# Side-chain changes in a minibinder against a phage gp6-like head-tail connector protein

The target was a phage gp6-like head-tail connector protein, or possibly one domain of it.

Target sequence: MLYEYEEMQFTDELLGKEVLPQHVERAEKALYAFAKRLGVLEGDIVRSYLVDELVQLYIYRFVCVDKAYALPGAYTRDGSTDDFYSKKLQYIDERITMCEKQITPEELTGDPTKYARYRTVEIFRG

The site was almost entirely helical. It comprised a largely basic stretch from target R26 to R37, a central patch around R61, F62, V65 and Y69, and a stretch from T76 to D93 that mixed polar and charged side chains with Y85 and L89. The starting design was a 65-residue minibinder that met this surface with two helices.

Starting sequence: HHHSEEEKKQEFIRLARQQMPNLREAIKIREERVKKNGGSENAEYMIKALKKELQIYKEILEIEQ

In silico complex, binder last:
């Protein structure tokens, strides 16, 4: 595991105090899924500023969704809590999209040569 | 210590399988509310976000299994 709950800091004023070890574990698994979509093995992932930021966003997304439906009266009555959490989720999802667009296999692995076979074909074409 | 990694994997699979029905029910309740009362941008986004969460669990399970 690259991320340990006990070694992390969660500074989001709304969500940070709600982070549990399970959210960190889920977020690391979500990182593995993202890496797989880029063809990167989970064993090849190294931490970096951008990768750490993406994991933080995944953590907050899991927290936000859990809070949105953990209030039985809120989602079983009129859904008024949805207005607040949907805005927060939209913001988080936008940041995830932007962060994922910046992260390449080289950023995930710290090693541009790890995917040189695929990169060499693209480079030679110009 | 090897079995510890396998135990963490199996616990995650169990948790995800437990949560996915809860997500499906939360989606169903919200879709019924939108149909009955009309939707809003926020209500429809929440439904979309819960469906994305369900898809995230599916992708993670494909890796773990």
């Amino acid at each position: 595991m690259l991320y340990e709950y006990e070694e992390m800091q969660f500074t989001d004023e709304l969500l940070g105090k709600e982070v549990l070890p399970q959210h960190v574990e889920r977020a690391e698994k979500a990182l593995y899924a993202f890496a797989k979509r880029l063809g990167v093995l989970e064993g090849d992932i190294v931490r970096s500023y951008l990768v750490d930021e993406l994991v933080q966003l995944y953590i907050y997304r899991f927290v936000c969704v859990d809070k949105a439906y953990a209030l039985p009266g809120a989602y079983t009555r009129d859904g008024s809590t949805d207005d607040f959490y949907s805005k927060k989720l939209q913001y988080i999802d936008e940041r995830i999209t932007m962060c994922e667009k910046q992260i390449t296999p080289e950023e995930l692995t710290g090693d541009p040569t790890k995917y040189a076979r695929y990169r060499t074909v693209e480079i030679f074409r110009g | 210590h090897h079995h510890s990694e396998e135990e963490k994997k199996q616990e995650f699979i169990r948790l995800a399988r437990q949560q996915m029905p809860n997500l499906r029910e939360a989606i169903k309740i919200r879709e019924e509310r939108v149909k009955k009362n009309g939707g809003s941008e926020n209500a429809e986004y929440m439904i979309k976000a819960l469906k994305k969460e369900l898809q995230i669990y599916k992708e993670i399970l494909e890796i773990e299994q």

Every structure here was modeled, and every binding outcome is a prediction drawn from those models rather than a measurement. Each candidate was made from the current lead, meaning the best design up to that point, and compared with it.

## The interface around target S86, T76 and R61

The first candidate, N42D, came out level with the starting design in the prediction. Binder N42, early in helix 2, had hydrogen-bonded to target D83 and S86. The aspartate still bonded to S86 and added a salt bridge to target K87, but placed its negative charge beside D83. Attraction and repulsion may have cancelled, and the change was not kept.

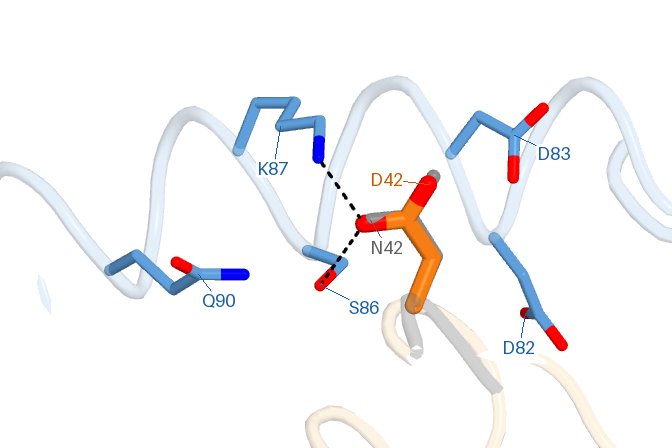
N42D near target D83, S86 and K87, with the old side chain in gray, the new one in orange and target residues in blue. In every panel, a dashed line is a polar contact in that particular model; only those that persist from model to model count as bonds in the text.

I29M, in helix 1, also left predicted binding about the same. The isoleucine had made no consistent contact with the target, whereas methionine reached target T76. Elsewhere, binder L50 lost its contact with target Y69, possibly offsetting that gain.

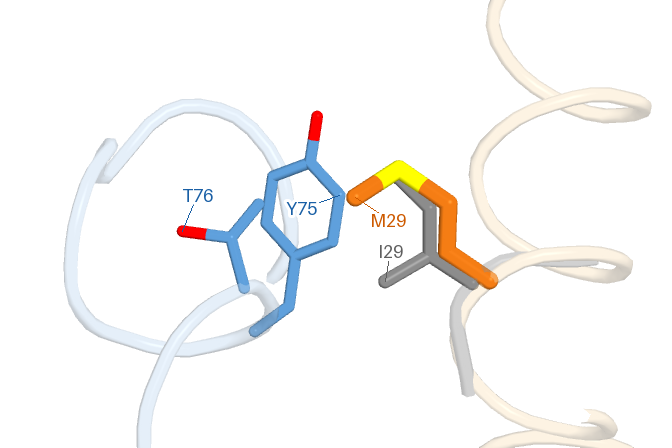
I29M beside target Y75 and T76.

E53I was predicted to bind worse. Binder E53, midway along helix 2, had formed a salt bridge with target R61 and rested against F62 and V65. Isoleucine touched all three but could not pair with the arginine's charge, and the backbone hydrogen bond from binder A49 to R61 also disappeared. These polar links seemed to be worth more than relief from the nearby negative charge of target D66.

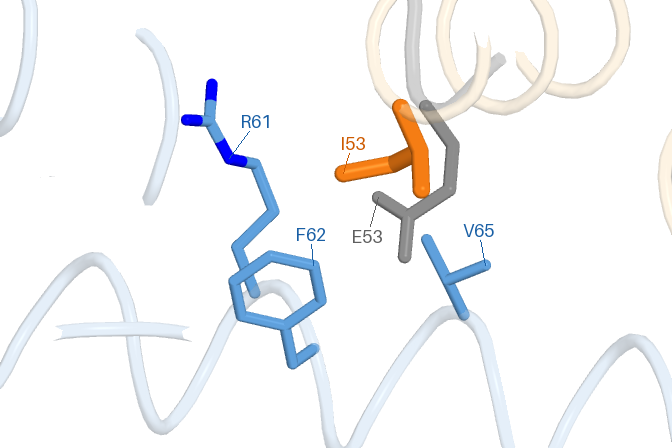
E53I with target R61, F62 and V65.

N42L came out ahead in the prediction. Leucine gave up the asparagine's side-chain hydrogen bonds but lay against target D83, S86 and K87, with a backbone hydrogen bond to S86. Even polar residues expose some carbon surface, which leucine probably covered without the charge conflict of aspartate. Although binder Q19 lost its hydrogen bond to target Y69, this candidate became the current lead, and L42 was carried forward.

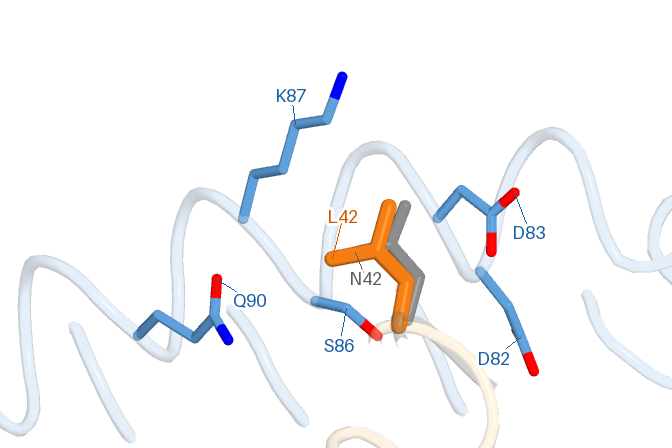
N42L among target D83, S86 and K87.

## Helix 1 beside target Y69 and T76

Q19F made the design far less likely to bind, by the model. In the current lead the glutamine only grazed target Y69, and the phenylalanine made similarly faint contact with target D66. Binder L42 lost its backbone bond to target S86, and binder M46 lost contact with target D82, suggesting that the bulky ring disturbed how helix 2 sat.

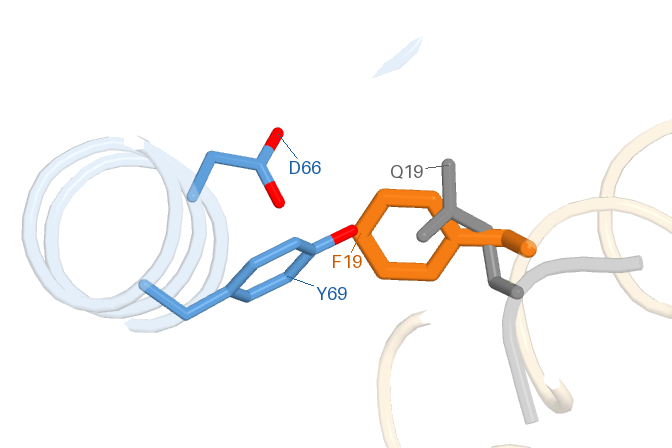
Q19F near target D66 and Y69.

The score did not separate L23M from the current lead. Leucine had brushed target V65 and Y69, and the more flexible methionine settled against Y69. One nonpolar side chain apparently served as well as the other, and L23 stayed.

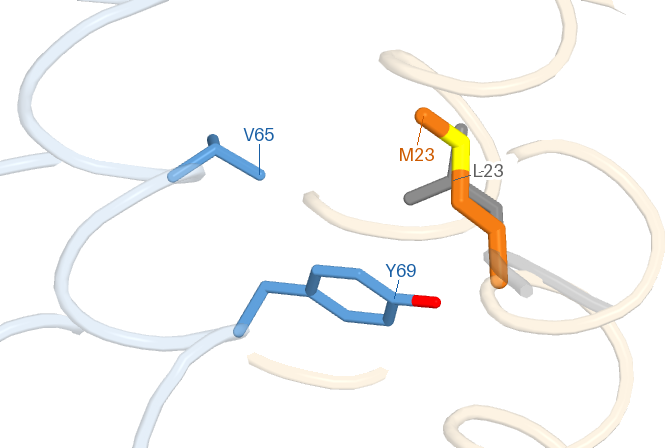
L23M with target V65 and Y69.

R33D fell far behind in the prediction. Binder R33 had leaned on target T76 and hydrogen-bonded to its backbone, while the short aspartate found no lasting partner. The links from binder L42 to target S86 (through the backbone) and from binder M46 to target D82 were lost too. The position probably needed arginine's reach and hydrogen-bond donors.

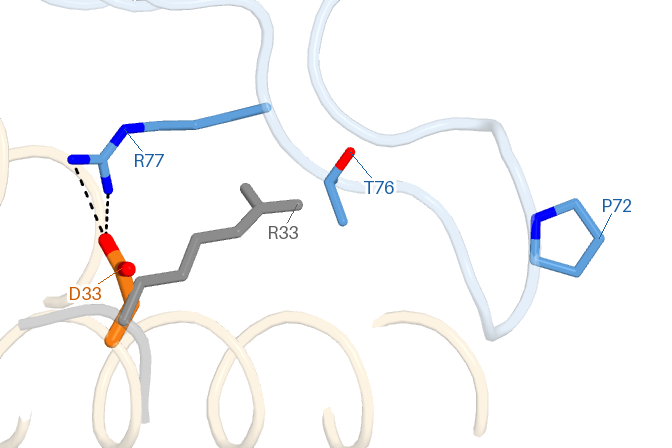
R33D beside target P72, T76 and R77.

## Helix 2 facing target R61 and S86

A49W was predicted to bind far worse. Binder A49 had made a backbone hydrogen bond with target R61. With tryptophan there, the binder could not be placed reliably, so no new contacts could be read. A plausible inference is that the large ring had no room at this central position.

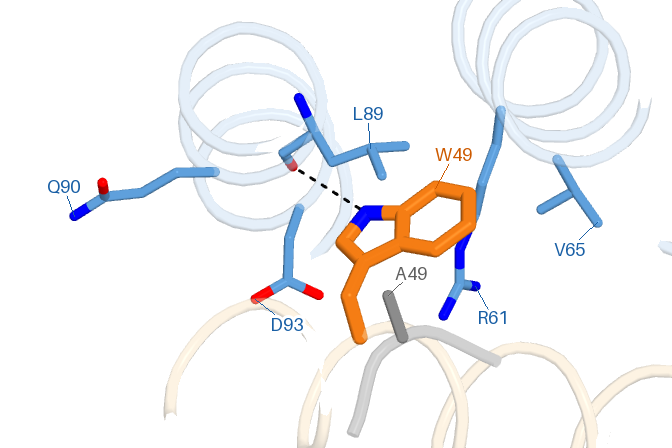
A49W with target R61, V65, L89 and D93.

L42H was inferior by the score. Histidine touched the same target residues as leucine, D83, S86 and K87, and also hydrogen-bonded to S86. Such similar contacts did not explain the difference, although the result fitted a preference for a nonpolar side chain over the polar ones tried here.

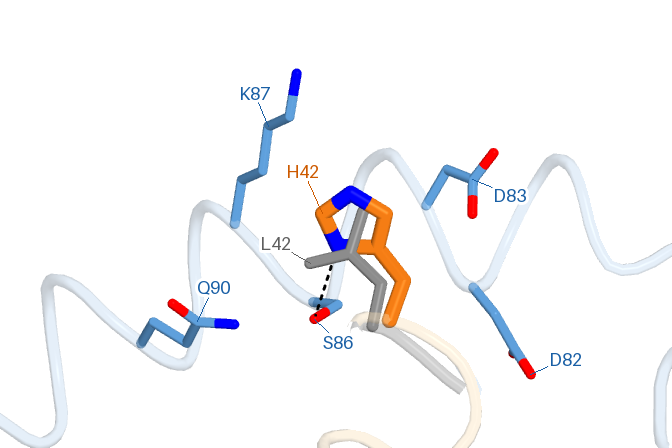
L42H among target D83, S86 and K87.

With M46I, the design was much less likely to bind, by the model. Methionine had nestled among target A68, D82, Y85, S86 and L89, whereas isoleucine met only Y69 and S86. Both are hydrophobic, so shape was the likely cause: a shorter chain that branches near the backbone cannot extend as far into a recess.

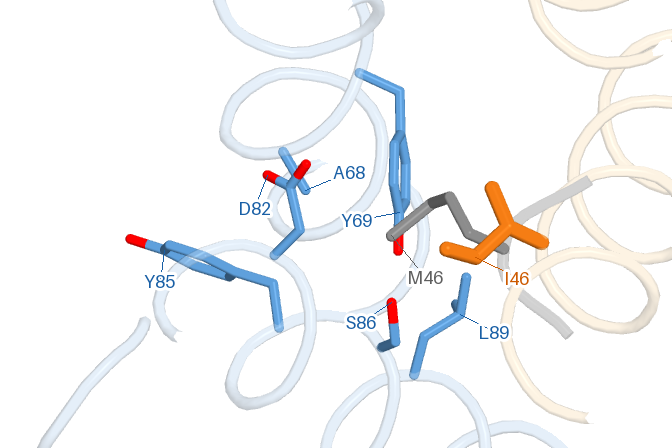
M46I with target A68, Y69, D82, Y85, S86 and L89.

E53D came out far behind in the prediction. Glutamate had paired with target R61 and lain across F62 and V65, but the aspartate candidate yielded no trustworthy bound arrangement. Aspartate keeps the charge and is one carbon shorter. Taken with E53I, this suggested that the position required both charge and length.

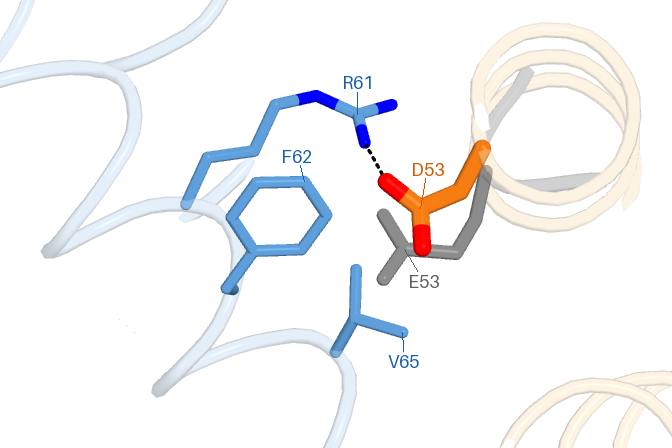
E53D near target R61, F62 and V65.

## The flanks of the interface and the binder's C-terminal end

E64D was predicted to bind worse. Binder E64, at the end of helix 2, had both lain along target K29 and formed a salt bridge with it. Aspartate retained only the salt bridge. The lost packing may account for the decline, which occurred even though binder Q19 regained its hydrogen bond to target Y69.

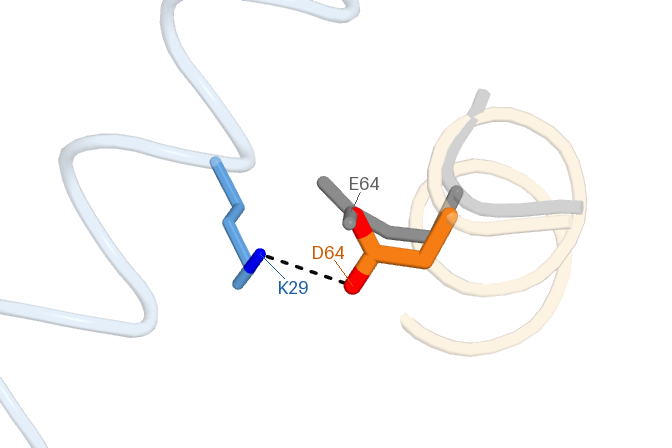
E64D beside target K29.

N22T, in helix 1, made no appreciable difference to the prediction. Asparagine had contacted target Y69 and shared a backbone hydrogen bond with it. Threonine preserved the contact without the bond, implying that this bond contributed little. The current lead kept N22.

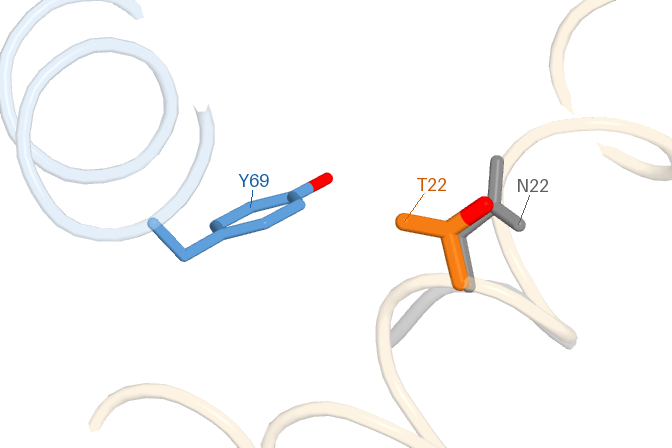
N22T next to target Y69.

By the score, Y45L was inferior to the current lead. Binder Y45, in helix 2, had covered target L89 and Q90 and hydrogen-bonded to D93. Leucine only skimmed target S86 and Q90. It presumably lacked the ring surface and the hydroxyl that let tyrosine serve both nonpolar and acidic neighbors.

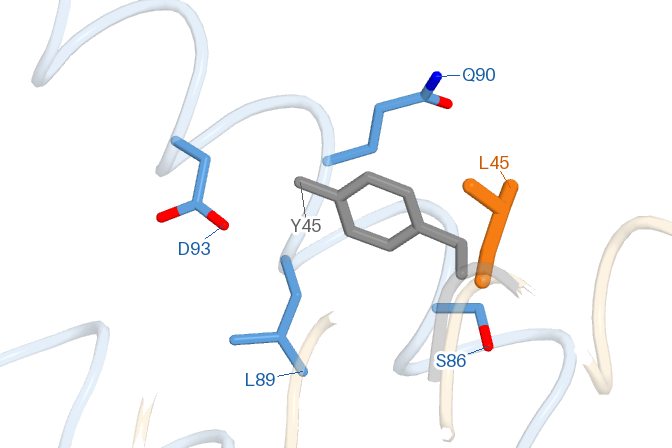
Y45L with target S86, L89, Q90 and D93.

I63L was about as likely to bind as the current lead, by the model. Isoleucine had touched target A33 and K36, and leucine added Y32 to these. This position near the helix end appeared to accept either shape, and the change was not adopted.

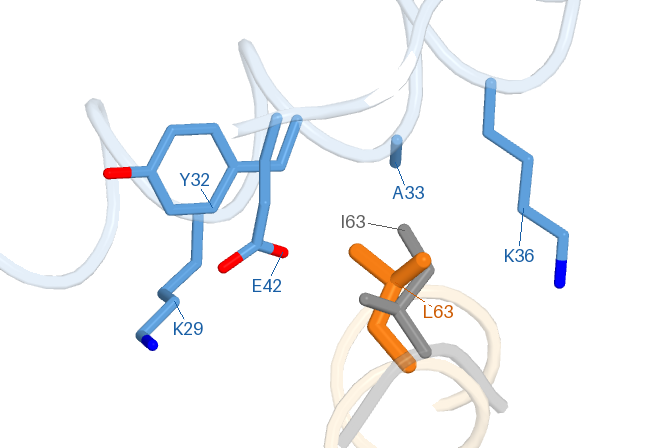
I63L near target Y32, A33 and K36.

I60V was far inferior by the score. Binder I60 had sat against target K29 and A30, and with valine the model settled on no dependable placement of the binder. Valine is only one carbon smaller, so a close fit here may have anchored this end of helix 2, though no new contacts were available to confirm it.

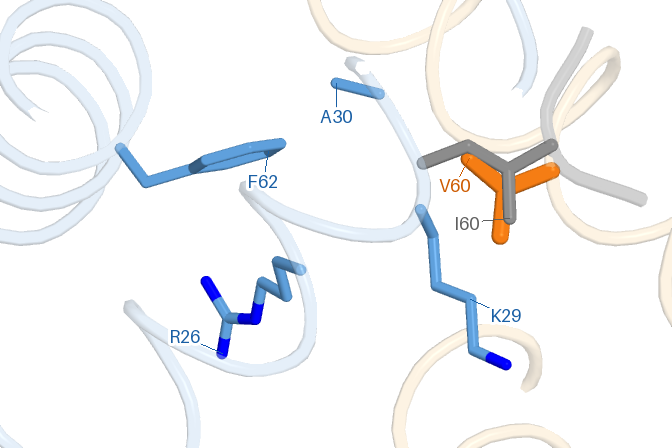
I60V with target R26, K29, A30 and F62.

A16V, in helix 1, was predicted to bind better and became the current lead. Neither alanine nor valine kept steady contact with the target, so direct contacts did not explain the gain. Binder Q19 recovered its hydrogen bond to target Y69, but that had also happened with E64D, which fell behind. Valine may instead have improved packing within the binder.

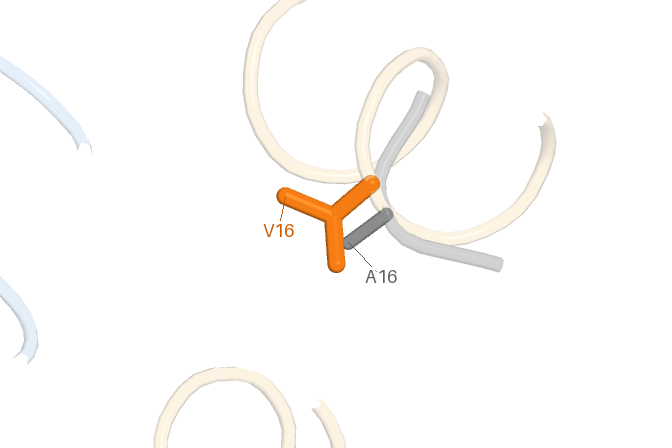
A16V, with no target residue close enough to be drawn.

## The interface as a whole

The best design combined A16V+N42L and was predicted to bind far better than the starting design.

Final sequence: HHHSEEEKKQEFIRLVRQQMPNLREAIKIREERVKKNGGSELAEYMIKALKKELQIYKEILEIEQ

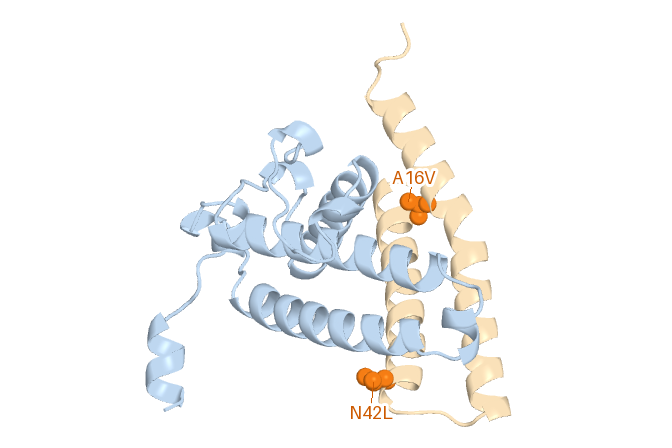
The final complex, with the target in pale blue, the binder in pale orange and the side chains changed by A16V+N42L as orange spheres.

The predictions favored a binder whose helix 2 carried most of the interface with closely fitted side chains. At one end, they preferred a nonpolar leucine at binder position 42, a tyrosine at 45 reaching target D93, and a long, unbranched methionine at 46 beside target Y85 and L89. In the middle, they preferred a small residue at 49 and a glutamate at 53 to pair with target R61. At the other end, isoleucine at 60 and glutamate at 64 suited the surface around target K29.

On helix 1, the predictions favored arginine at 33 near target T76 and valine at 16, away from direct contact. Binder positions 22, 23, 29 and 63 tolerated the similar residues tried, without predicted benefit. The changes to avoid, by the model, were large aromatic rings at 19 or 49, charge reversal at 33, loss of charge at 53, and shorter side chains at 45, 46, 53, 60 or 64, even where the substitution looked conservative.